A binder to this site on beta-phosphoglucomutase has to cover nonpolar side chains while accommodating the acidic and basic ones scattered among them. The surface spans helices, loops and a short stretch of strand, and any polar group buried there needs a partner to replace the water it loses.

Target sequence: MLEKYEQYQGFIFDMDGTLLDSMPEHLNAWEITAKKFGFPFSRDWLNGLGGMPSYKIVAEINREFDLQLDAQEIARFKMATFDEIATDIEIIDCTNKVLQAYAGKKPIAIGTGSQRILAERLLCLSGLFDKVDVLVSANEVEAHKPNPDTFLKAAKLLNLKPSACVVFEDTELGKKAAHAAKMDCYMVEGNKLVFYPYITND

Starting nanobody: QWQLVESGGGLVQAGGSLRLSCTASGFTFSNNASGWYRQTAGNEREWVAFIFSDGSIEYADSVKGRFTISRDNAKNTVYLQMNSLKPEDTAVYYCAARNRETGRFSWGQGTPVTVSS

Here is the predicted structure of the unmutated complex.
Amino acid sequence: MLEKYEQYQGFIFDMDGTLLDSMPEHLNAWEITAKKFGFPFSRDWLNGLGGMPSYKIVAEINREFDLQLDAQEIARFKMATFDEIATDIEIIDCTNKVLQAYAGKKPIAIGTGSQRILAERLLCLSGLFDKVDVLVSANEVEAHKPNPDTFLKAAKLLNLKPSACVVFEDTELGKKAAHAAKMDCYMVEGNKLVFYPYITND
Amino acid sequence: QWQLVESGGGLVQAGGSLRLSCTASGFTFSNNASGWYRQTAGNEREWVAFIFSDGSIEYADSVKGRFTISRDNAKNTVYLQMNSLKPEDTAVYYCAARNRETGRFSWGQGTPVTVSS
Repeated sequence: MLEKYEQYQGFIFDMDGTLLDSMPEHLNAWEITAKKFGFPFSRDWLNGLGGMPSYKIVAEINREFDLQLDAQEIARFKMATFDEIATDIEIIDCTNKVLQAYAGKKPIAIGTGSQRILAERLLCLSGLFDKVDVLVSANEVEAHKPNPDTFLKAAKLLNLKPSACVVFEDTELGKKAAHAAKMDCYMVEGNKLVFYPYITND
Repeated sequence: QWQLVESGGGLVQAGGSLRLSCTASGFTFSNNASGWYRQTAGNEREWVAFIFSDGSIEYADSVKGRFTISRDNAKNTVYLQMNSLKPEDTAVYYCAARNRETGRFSWGQGTPVTVSS
């Protein structure tokens, strides 16, 4: 099972939908927010924006529906709603098995589109906070997924080349970010990890 | 270099109280997530109480209502006030912090706490 990961020197995990089964509650919080502020809600469309910080998701909503919503106000309301409604968020088993196998043995980082406060809180409450060597949140980069910046910063802080690292993700934006960082990616699909190697297009 | 030094551990009878301290050098606690973990022999470390980078506080369910975390910025010290102690609280208690500039976690060496029945 773990032999395929032994080639990597460092492990970089996304958080929401990858280590924590939090995406349903994020989407529920967006639905409540949409009703409150009167903008269209599509679960599938918003799920496709996974990997972006909430305020950038509001910018996408504004562009898609020709609106002028206050990104910071909406993001704040959505995050407060998430904190209120999100209970019993479970750890995702397939990625947790890899994380637990290498915690304390090889460098582990989190690279998330969530903002610092939420990422710290969720990692602590789930019991993963002490298993992670580096956390790169939305606050620590200017360009977010699908840009490579989150994962490149994670590798840099682990003192590793991108080619020595592997990314675990659950979203198309996250896979694109991993490949833009020149890293192999394992995607959470159902209860399994599916391999998507970085392929050079020289 | 960050250093975290715990103190205040020791032997206490069940139902008693103990106050742990963690003093930091090389950074300040205000703006950095910091808190306490504990570990019994042969088990994984578990979190106990944490102050996050925005100042908000969370407790593990097993200690809610009995333990209080606080911070004194003038002394650059984080405290854990442990009341109504139980034998199950016997562990080595570790101070931990996340450096917001590098994202790295730092750990103290630990302070043993023994709660006798």

Residues are numbered sequentially along each chain, not by an antibody scheme. Every structure and effect on binding described here was computed, not measured. Each candidate was made from, and compared with, the best design so far, called the incumbent.

## Candidate 1: Ser53 and Asp54

In silico, Ser53→Leu with Asp54→Trp lowered predicted affinity. In the binder's CDR2, Ser53 had rested against target Arg116 and hydrogen-bonded to target Glu120 through both backbone and side chain, while Asp54 lay against target Ile117. Leucine has no hydroxyl to offer a carboxylate, which may have mattered, but the candidate could not be placed reliably on the target.

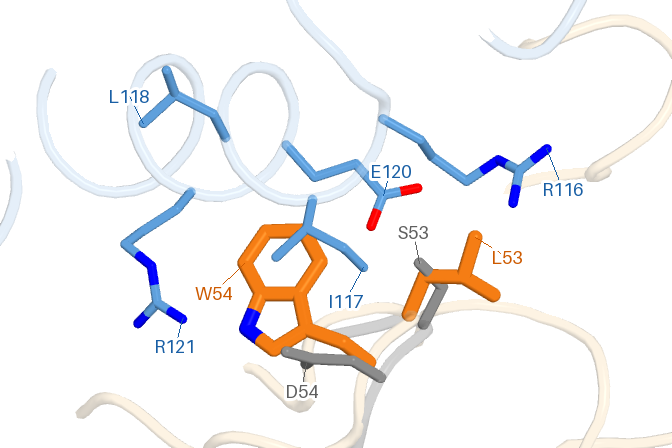
Ser53→Leu and Asp54→Trp are overlaid on the earlier pose near target Arg116, Ile117 and Glu120, with old side chains gray, new ones orange and target residues blue. Only one of the repeated predictions is pictured each time, with dashes for its possible hydrogen bonds; some don't hold up in repeat predictions, and the text doesn't count them.

## Candidate 2: Phe52

Relative to the incumbent, Phe52→Trp was predicted to bind worse. This CDR2 phenylalanine had sat against target Glu120, Arg121 and Cys124. No dependable pose emerged for tryptophan, whose larger ring may have been too bulky for that helical surface.

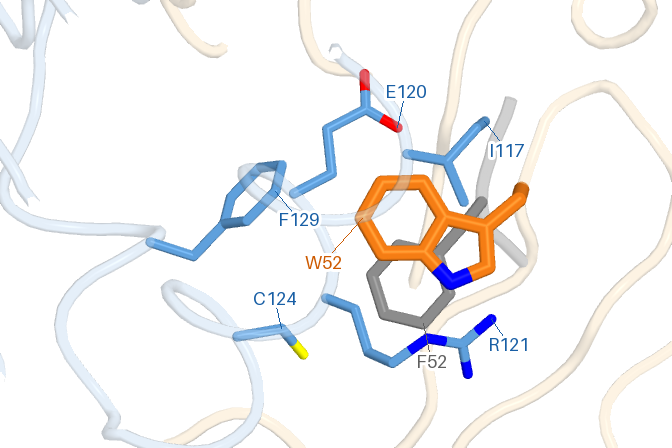
Phe52→Trp is overlaid on the earlier pose beside target Glu120, Arg121 and Cys124.

## Candidate 3: Arg104

Arg104→Tyr likely made the nanobody a looser binder, according to the prediction. The CDR3 arginine had hydrogen-bonded to the backbone of target Leu157. Tyrosine lacks arginine's flexible reach and may have been unable to keep that bond, though its placement was uncertain.

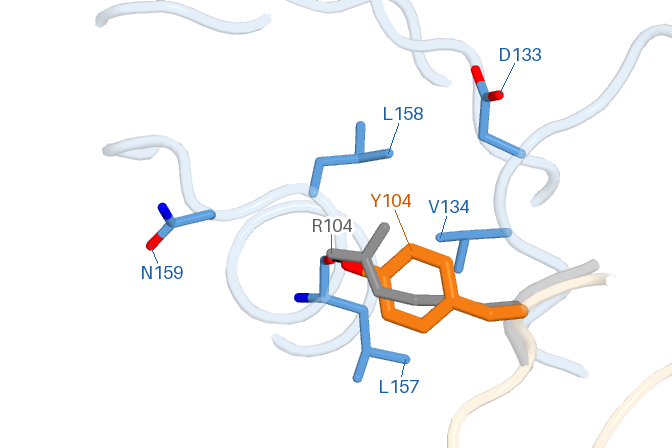
Arg104→Tyr is shown with target Asp133, Val134 and Leu157.

## Candidate 4: Phe52 and Glu58

Phe52→Arg with Glu58→Arg reduced the computed affinity. Both CDR2 residues had met target Arg121, Phe52 by packing and Glu58 through a salt bridge. Placing positive charges beside that arginine plausibly caused repulsion, but there was no trustworthy pose to confirm it.

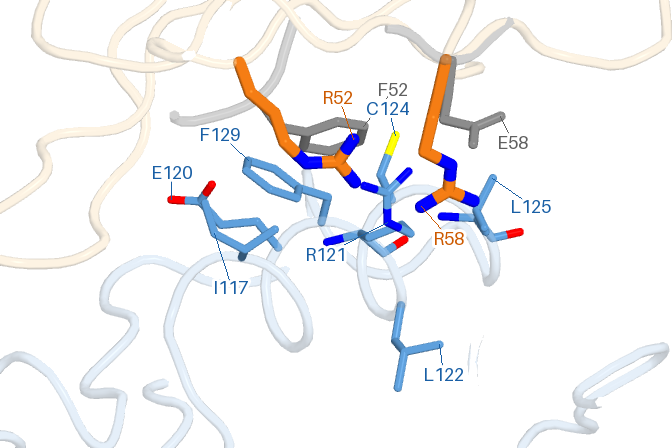
Phe52→Arg and Glu58→Arg are overlaid on the earlier pose near target Arg121, Cys124 and Leu125.

## Candidate 5: Ala33 and Ser53

Compared with the incumbent, Ala33→Asn with Ser53→Trp was expected to bind worse. Ala33 in CDR1 had touched target Glu120, the hydrogen-bonding partner of binder Ser53. The new contacts were unresolved, but both swaps added bulk and may have crowded the glutamate.

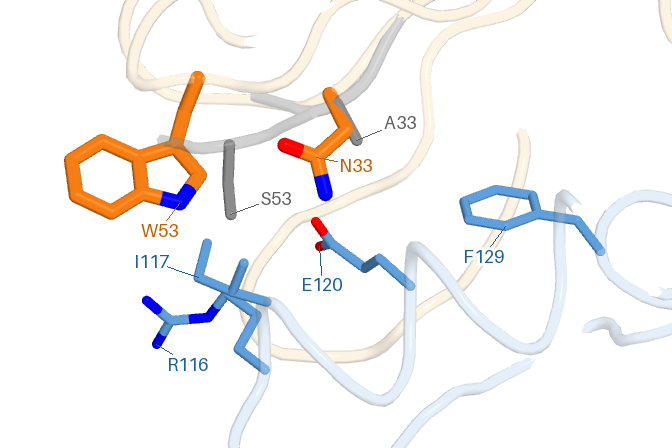
Ala33→Asn and Ser53→Trp are superimposed on the earlier pose near target Arg116, Glu120 and Phe129.

## Candidate 6: Ala33 and Phe105

Ala33→Lys with Phe105→Tyr made for a looser predicted binder. Lysine might have paired with target Glu120, but it needs far more room than alanine. In CDR3, Phe105 had nestled against target Phe129, Val132, Asp133 and Val134, a largely nonpolar patch where a hydroxyl could be costly to bury. Without a reliable pose, both explanations remained tentative.

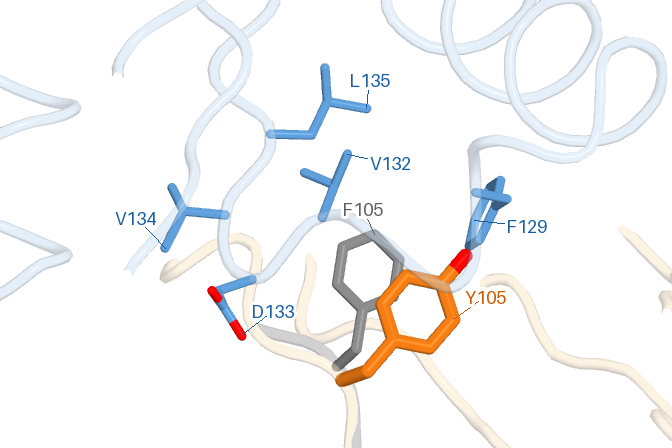
Phe105→Tyr is overlaid on the earlier pose beside target Phe129, Val132 and Val134.

## Candidate 7: Phe52, Ser53 and Arg98

In silico, Phe52→His, Ser53→Arg and Arg98→Gln together lowered predicted affinity. Arg98 in CDR3 had formed salt bridges with target Glu120 and Glu140 and bonded to the backbone of target Leu135. Neutral glutamine cannot form salt bridges, and the CDR2 swaps altered other partners of Glu120. The binding geometry was unclear, and no single swap could be blamed.

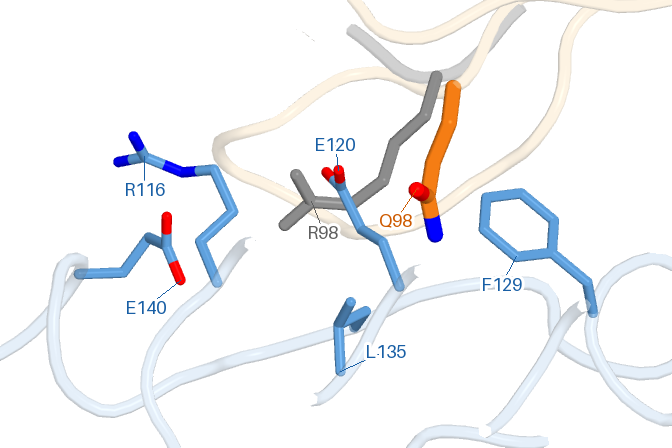
Arg98→Gln is superimposed on the earlier pose near target Glu120, Leu135 and Glu140.

## Candidate 8: Phe50 and Ser53

Relative to the incumbent, still the starting design, Phe50→Asp with Ser53→Asp was predicted to bind worse. Phe50 in CDR2 had covered target Cys124 and Phe129. No convincing pose was found, but one new carboxylate would presumably have faced that nonpolar surface and the other the like charge of target Glu120.

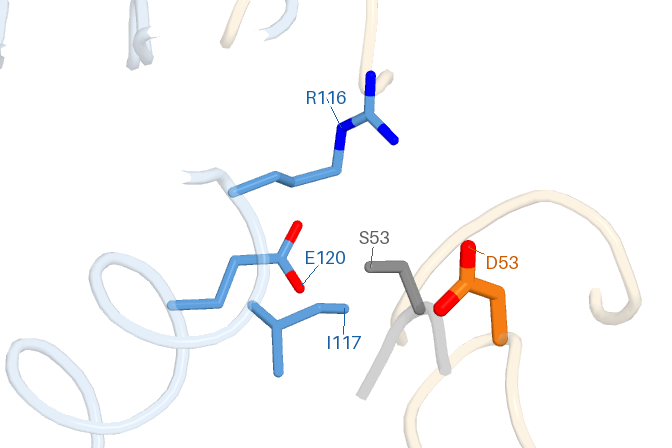
Ser53→Asp is overlaid on the earlier pose beside target Arg116, Ile117 and Glu120.

## Candidate 9: Ala33, Arg100 and Gly103

Ala33→Pro, Arg100→Trp and Gly103→Ala made the nanobody a far tighter predicted binder, and all three were carried forward. In CDR3, Arg100 had held its positive charge close to target Arg116, whereas tryptophan packed against target Arg116 and Glu140. Pro33 kept the contact with target Glu120. Gly103 had shared a backbone hydrogen bond with target Leu135, while Ala103 only grazed target Asp133, Val134 and Leu157.

Binder Arg98 also changed partners on the target. It was no longer close to Arg116, lost its Glu120 salt bridge and Leu135 hydrogen bond, and bonded to the Val132 backbone. Less repulsion and more packing plausibly outweighed the lost bonds, although no swap was tested alone.

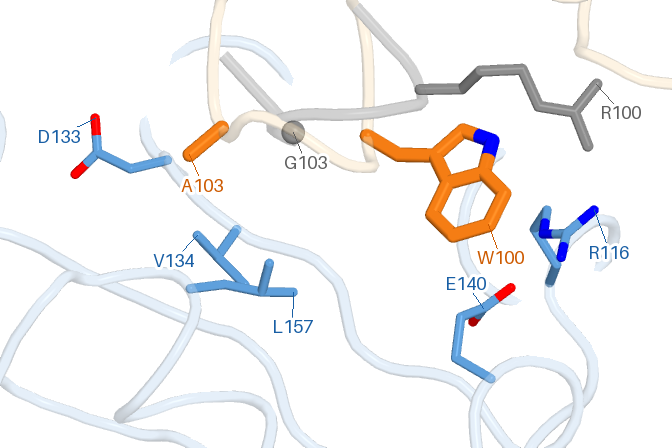
Arg100→Trp and Gly103→Ala are shown near target Arg116, Val134 and Glu140, with the old binder laid onto the new pose.

## Candidate 10: Phe52

Phe52→Leu raised the computed affinity greatly and joined the incumbent. Leucine stayed against target Glu120 and Arg121 but gave up Cys124. Binder Glu58 gained packing against target Arg121, and binder Trp100 traded target Arg116 for Phe129. Given the earlier result with tryptophan at position 52, a smaller nonpolar side chain may have let the surrounding interface settle better.

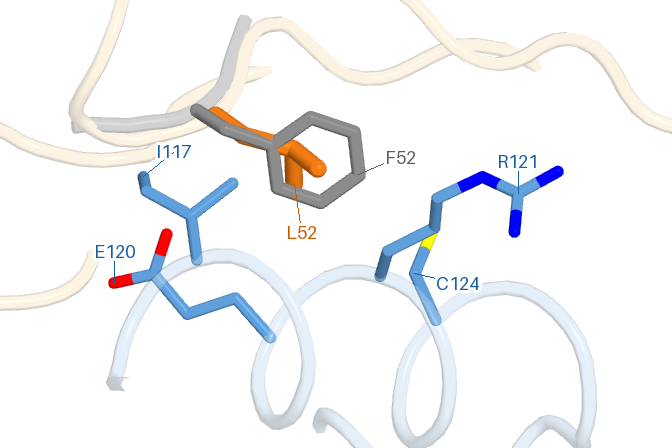
Phe52→Leu is shown beside target Glu120, Arg121 and Cys124.

## Candidate 11: Ser30 and Thr102

Relative to the incumbent, Ser30→Ile with Thr102→Leu was predicted to bind better, and both swaps were kept. Neither position 30 in CDR1 nor position 102 in CDR3 made lasting contact with the target before or after. However, binder Glu101 gained a salt bridge with target Arg116, suggesting an indirect effect on loop shape.

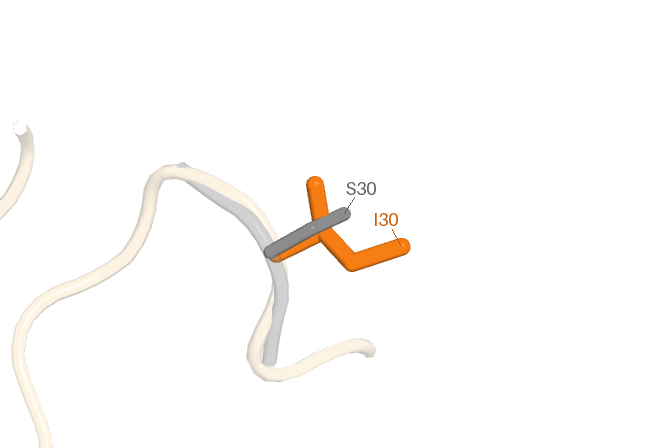
Ser30→Ile is shown with no target residue close enough to draw.

## Candidate 12: Ser53, Asp54 and Arg98

Ser53→Lys, Asp54→Trp and Arg98→Phe produced a far looser predicted binder. In the incumbent, Arg98 now hydrogen-bonded to the backbone of target Phe129, Val132 and Asp133, which a phenyl ring cannot do. The other swaps removed the hydroxyl serving target Glu120 and added bulk beside target Ile117. Any of these could have contributed, and the candidate had no well-defined pose.

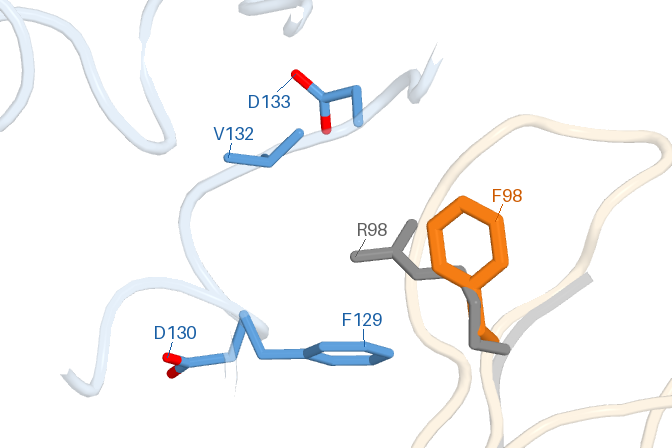
Arg98→Phe is overlaid on the earlier pose near target Phe129, Val132 and Asp133.

## Candidate 13: Asn31

In silico, Asn31→Gly left predicted affinity about the same and was not adopted. Neither residue engaged the target consistently from this CDR1 position, so there was apparently little to lose.

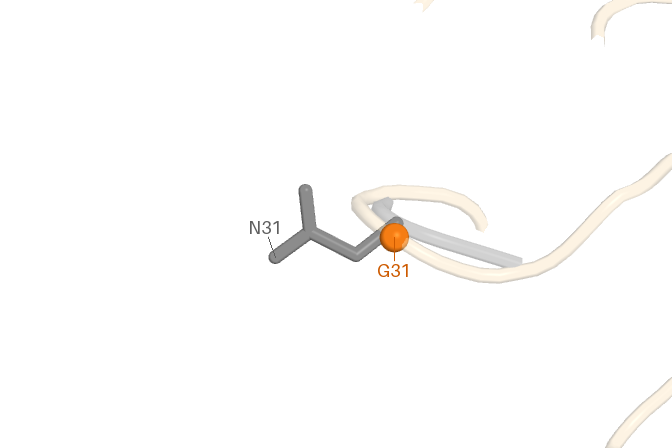
Asn31→Gly is shown with no target residue in drawing range.

## Candidate 14: Ile30

Compared with the incumbent, the reversion Ile30→Ser was expected to bind about equally well. Neither side chain held a contact with the target, and the incumbent kept Ile30. By separating the swaps of candidate 11, this result pointed to Thr102→Leu as the likely source of that gain.

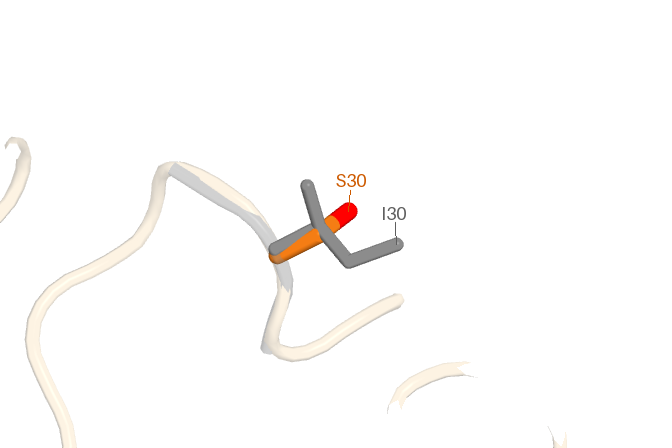
Ile30→Ser is shown without target residues, none being near enough.

## Candidate 15: Pro33 and Trp100

Pro33→Ala with Trp100→Ser made the modelled binding far looser. In the incumbent's model at this stage, Trp100 lay across target Arg116, Glu120, Phe129 and the stretch from Val132 to Leu135, and hydrogen-bonded to Glu120. Serine sustained none of this, and the salt bridge from binder Glu101 to target Arg116 also disappeared. Position 33 touched target Phe129 as either proline or alanine, so losing the indole was the likelier cause.

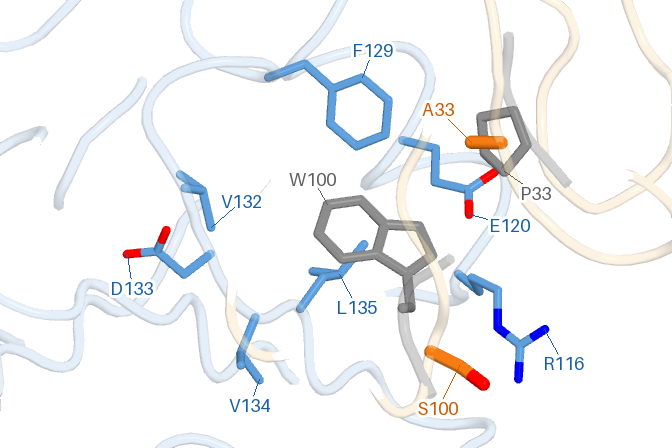
Pro33→Ala and Trp100→Ser are shown with target Arg116, Glu120, Phe129 and Leu135.

## Candidate 16: Leu52, Ser53 and Arg98

Leu52→Val, Ser53→Asp and Arg98→Asp sharply lowered the computed affinity. The pose was uncertain, but aspartate at 53 could have repelled target Glu120, and aspartate at 98 could not replace arginine as a donor to the target backbone. Valine may also have been too short to match leucine's packing against target Glu120 and Arg121.

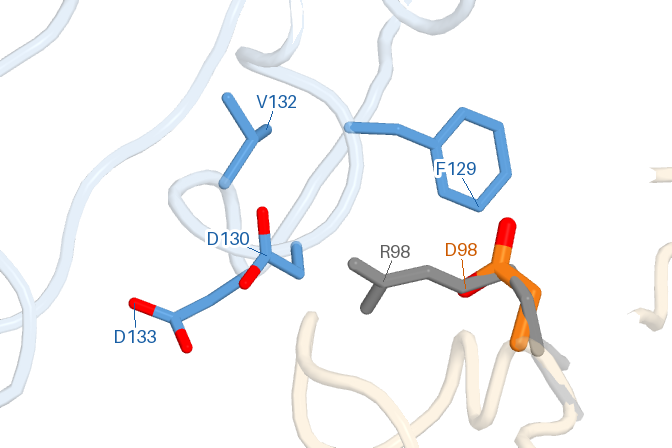
Arg98→Asp is superimposed on the earlier pose near target Phe129, Asp130 and Asp133.

## Candidate 17: Phe105

Relative to the incumbent, Phe105→Ser was predicted to bind about the same and was not kept. Serine gave up the ring's contacts with target Phe129 and Asp130, and binder Arg98 lost its bond to the Phe129 backbone, while binder Pro33 gained contact with target Glu120. These changes did not readily explain why the swap cost so little.

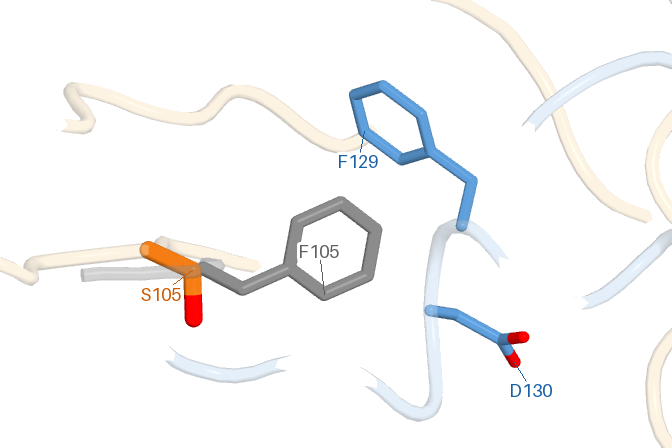
Phe105→Ser is shown beside target Phe129 and Asp130.

## The resulting design

The best design was candidate 11, predicted to bind far better than the start. It carried Ser30→Ile, Ala33→Pro, Phe52→Leu, Arg100→Trp, Thr102→Leu and Gly103→Ala.

Final sequence: QWQLVESGGGLVQAGGSLRLSCTASGFTFINNPSGWYRQTAGNEREWVAFILSDGSIEYADSVKGRFTISRDNAKNTVYLQMNSLKPEDTAVYYCAARNWELARFSWGQGTPVTVSS

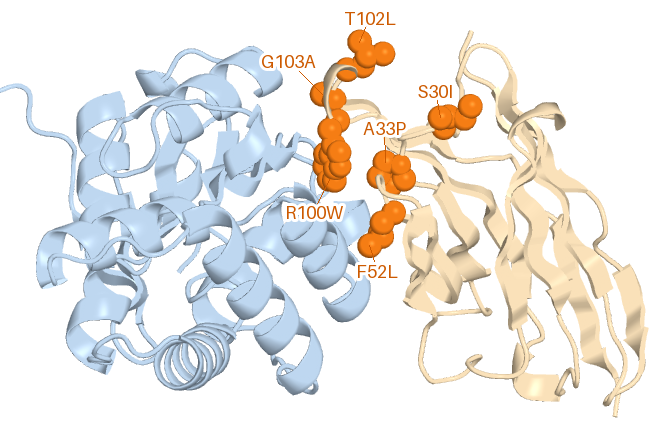
The whole final complex is shown with the target pale blue, the binder pale orange and side chains that differ from the start as orange spheres.

In CDR3, the predictions favor a broad aromatic side chain at 100, with tryptophan spanning target Arg116, Glu120, Phe129 and the strand, and an arginine at 98 donating hydrogen bonds to the target backbone. Glu101 complements target Arg116, perhaps helped indirectly by Leu102. In CDR2, they favor a medium-sized nonpolar leucine at 52, and retaining a small donor, Ser53, for target Glu120, an acidic Glu58 for target Arg121, and Phe50 over target Cys124 and Phe129. The binder's framework residues Tyr37, Glu44, Trp47 and Trp107 also met the target but were never varied, while positions 30, 31 and, in the final design, 105 tolerated smaller residues.

The predictions argue against tryptophan at 52 and tyrosine at 104. Less directly, because the swaps came in groups, they also argue against bulk or charge at 53, removing the arginine at 98, and placing like charges beside target Arg116, Glu120 or Arg121.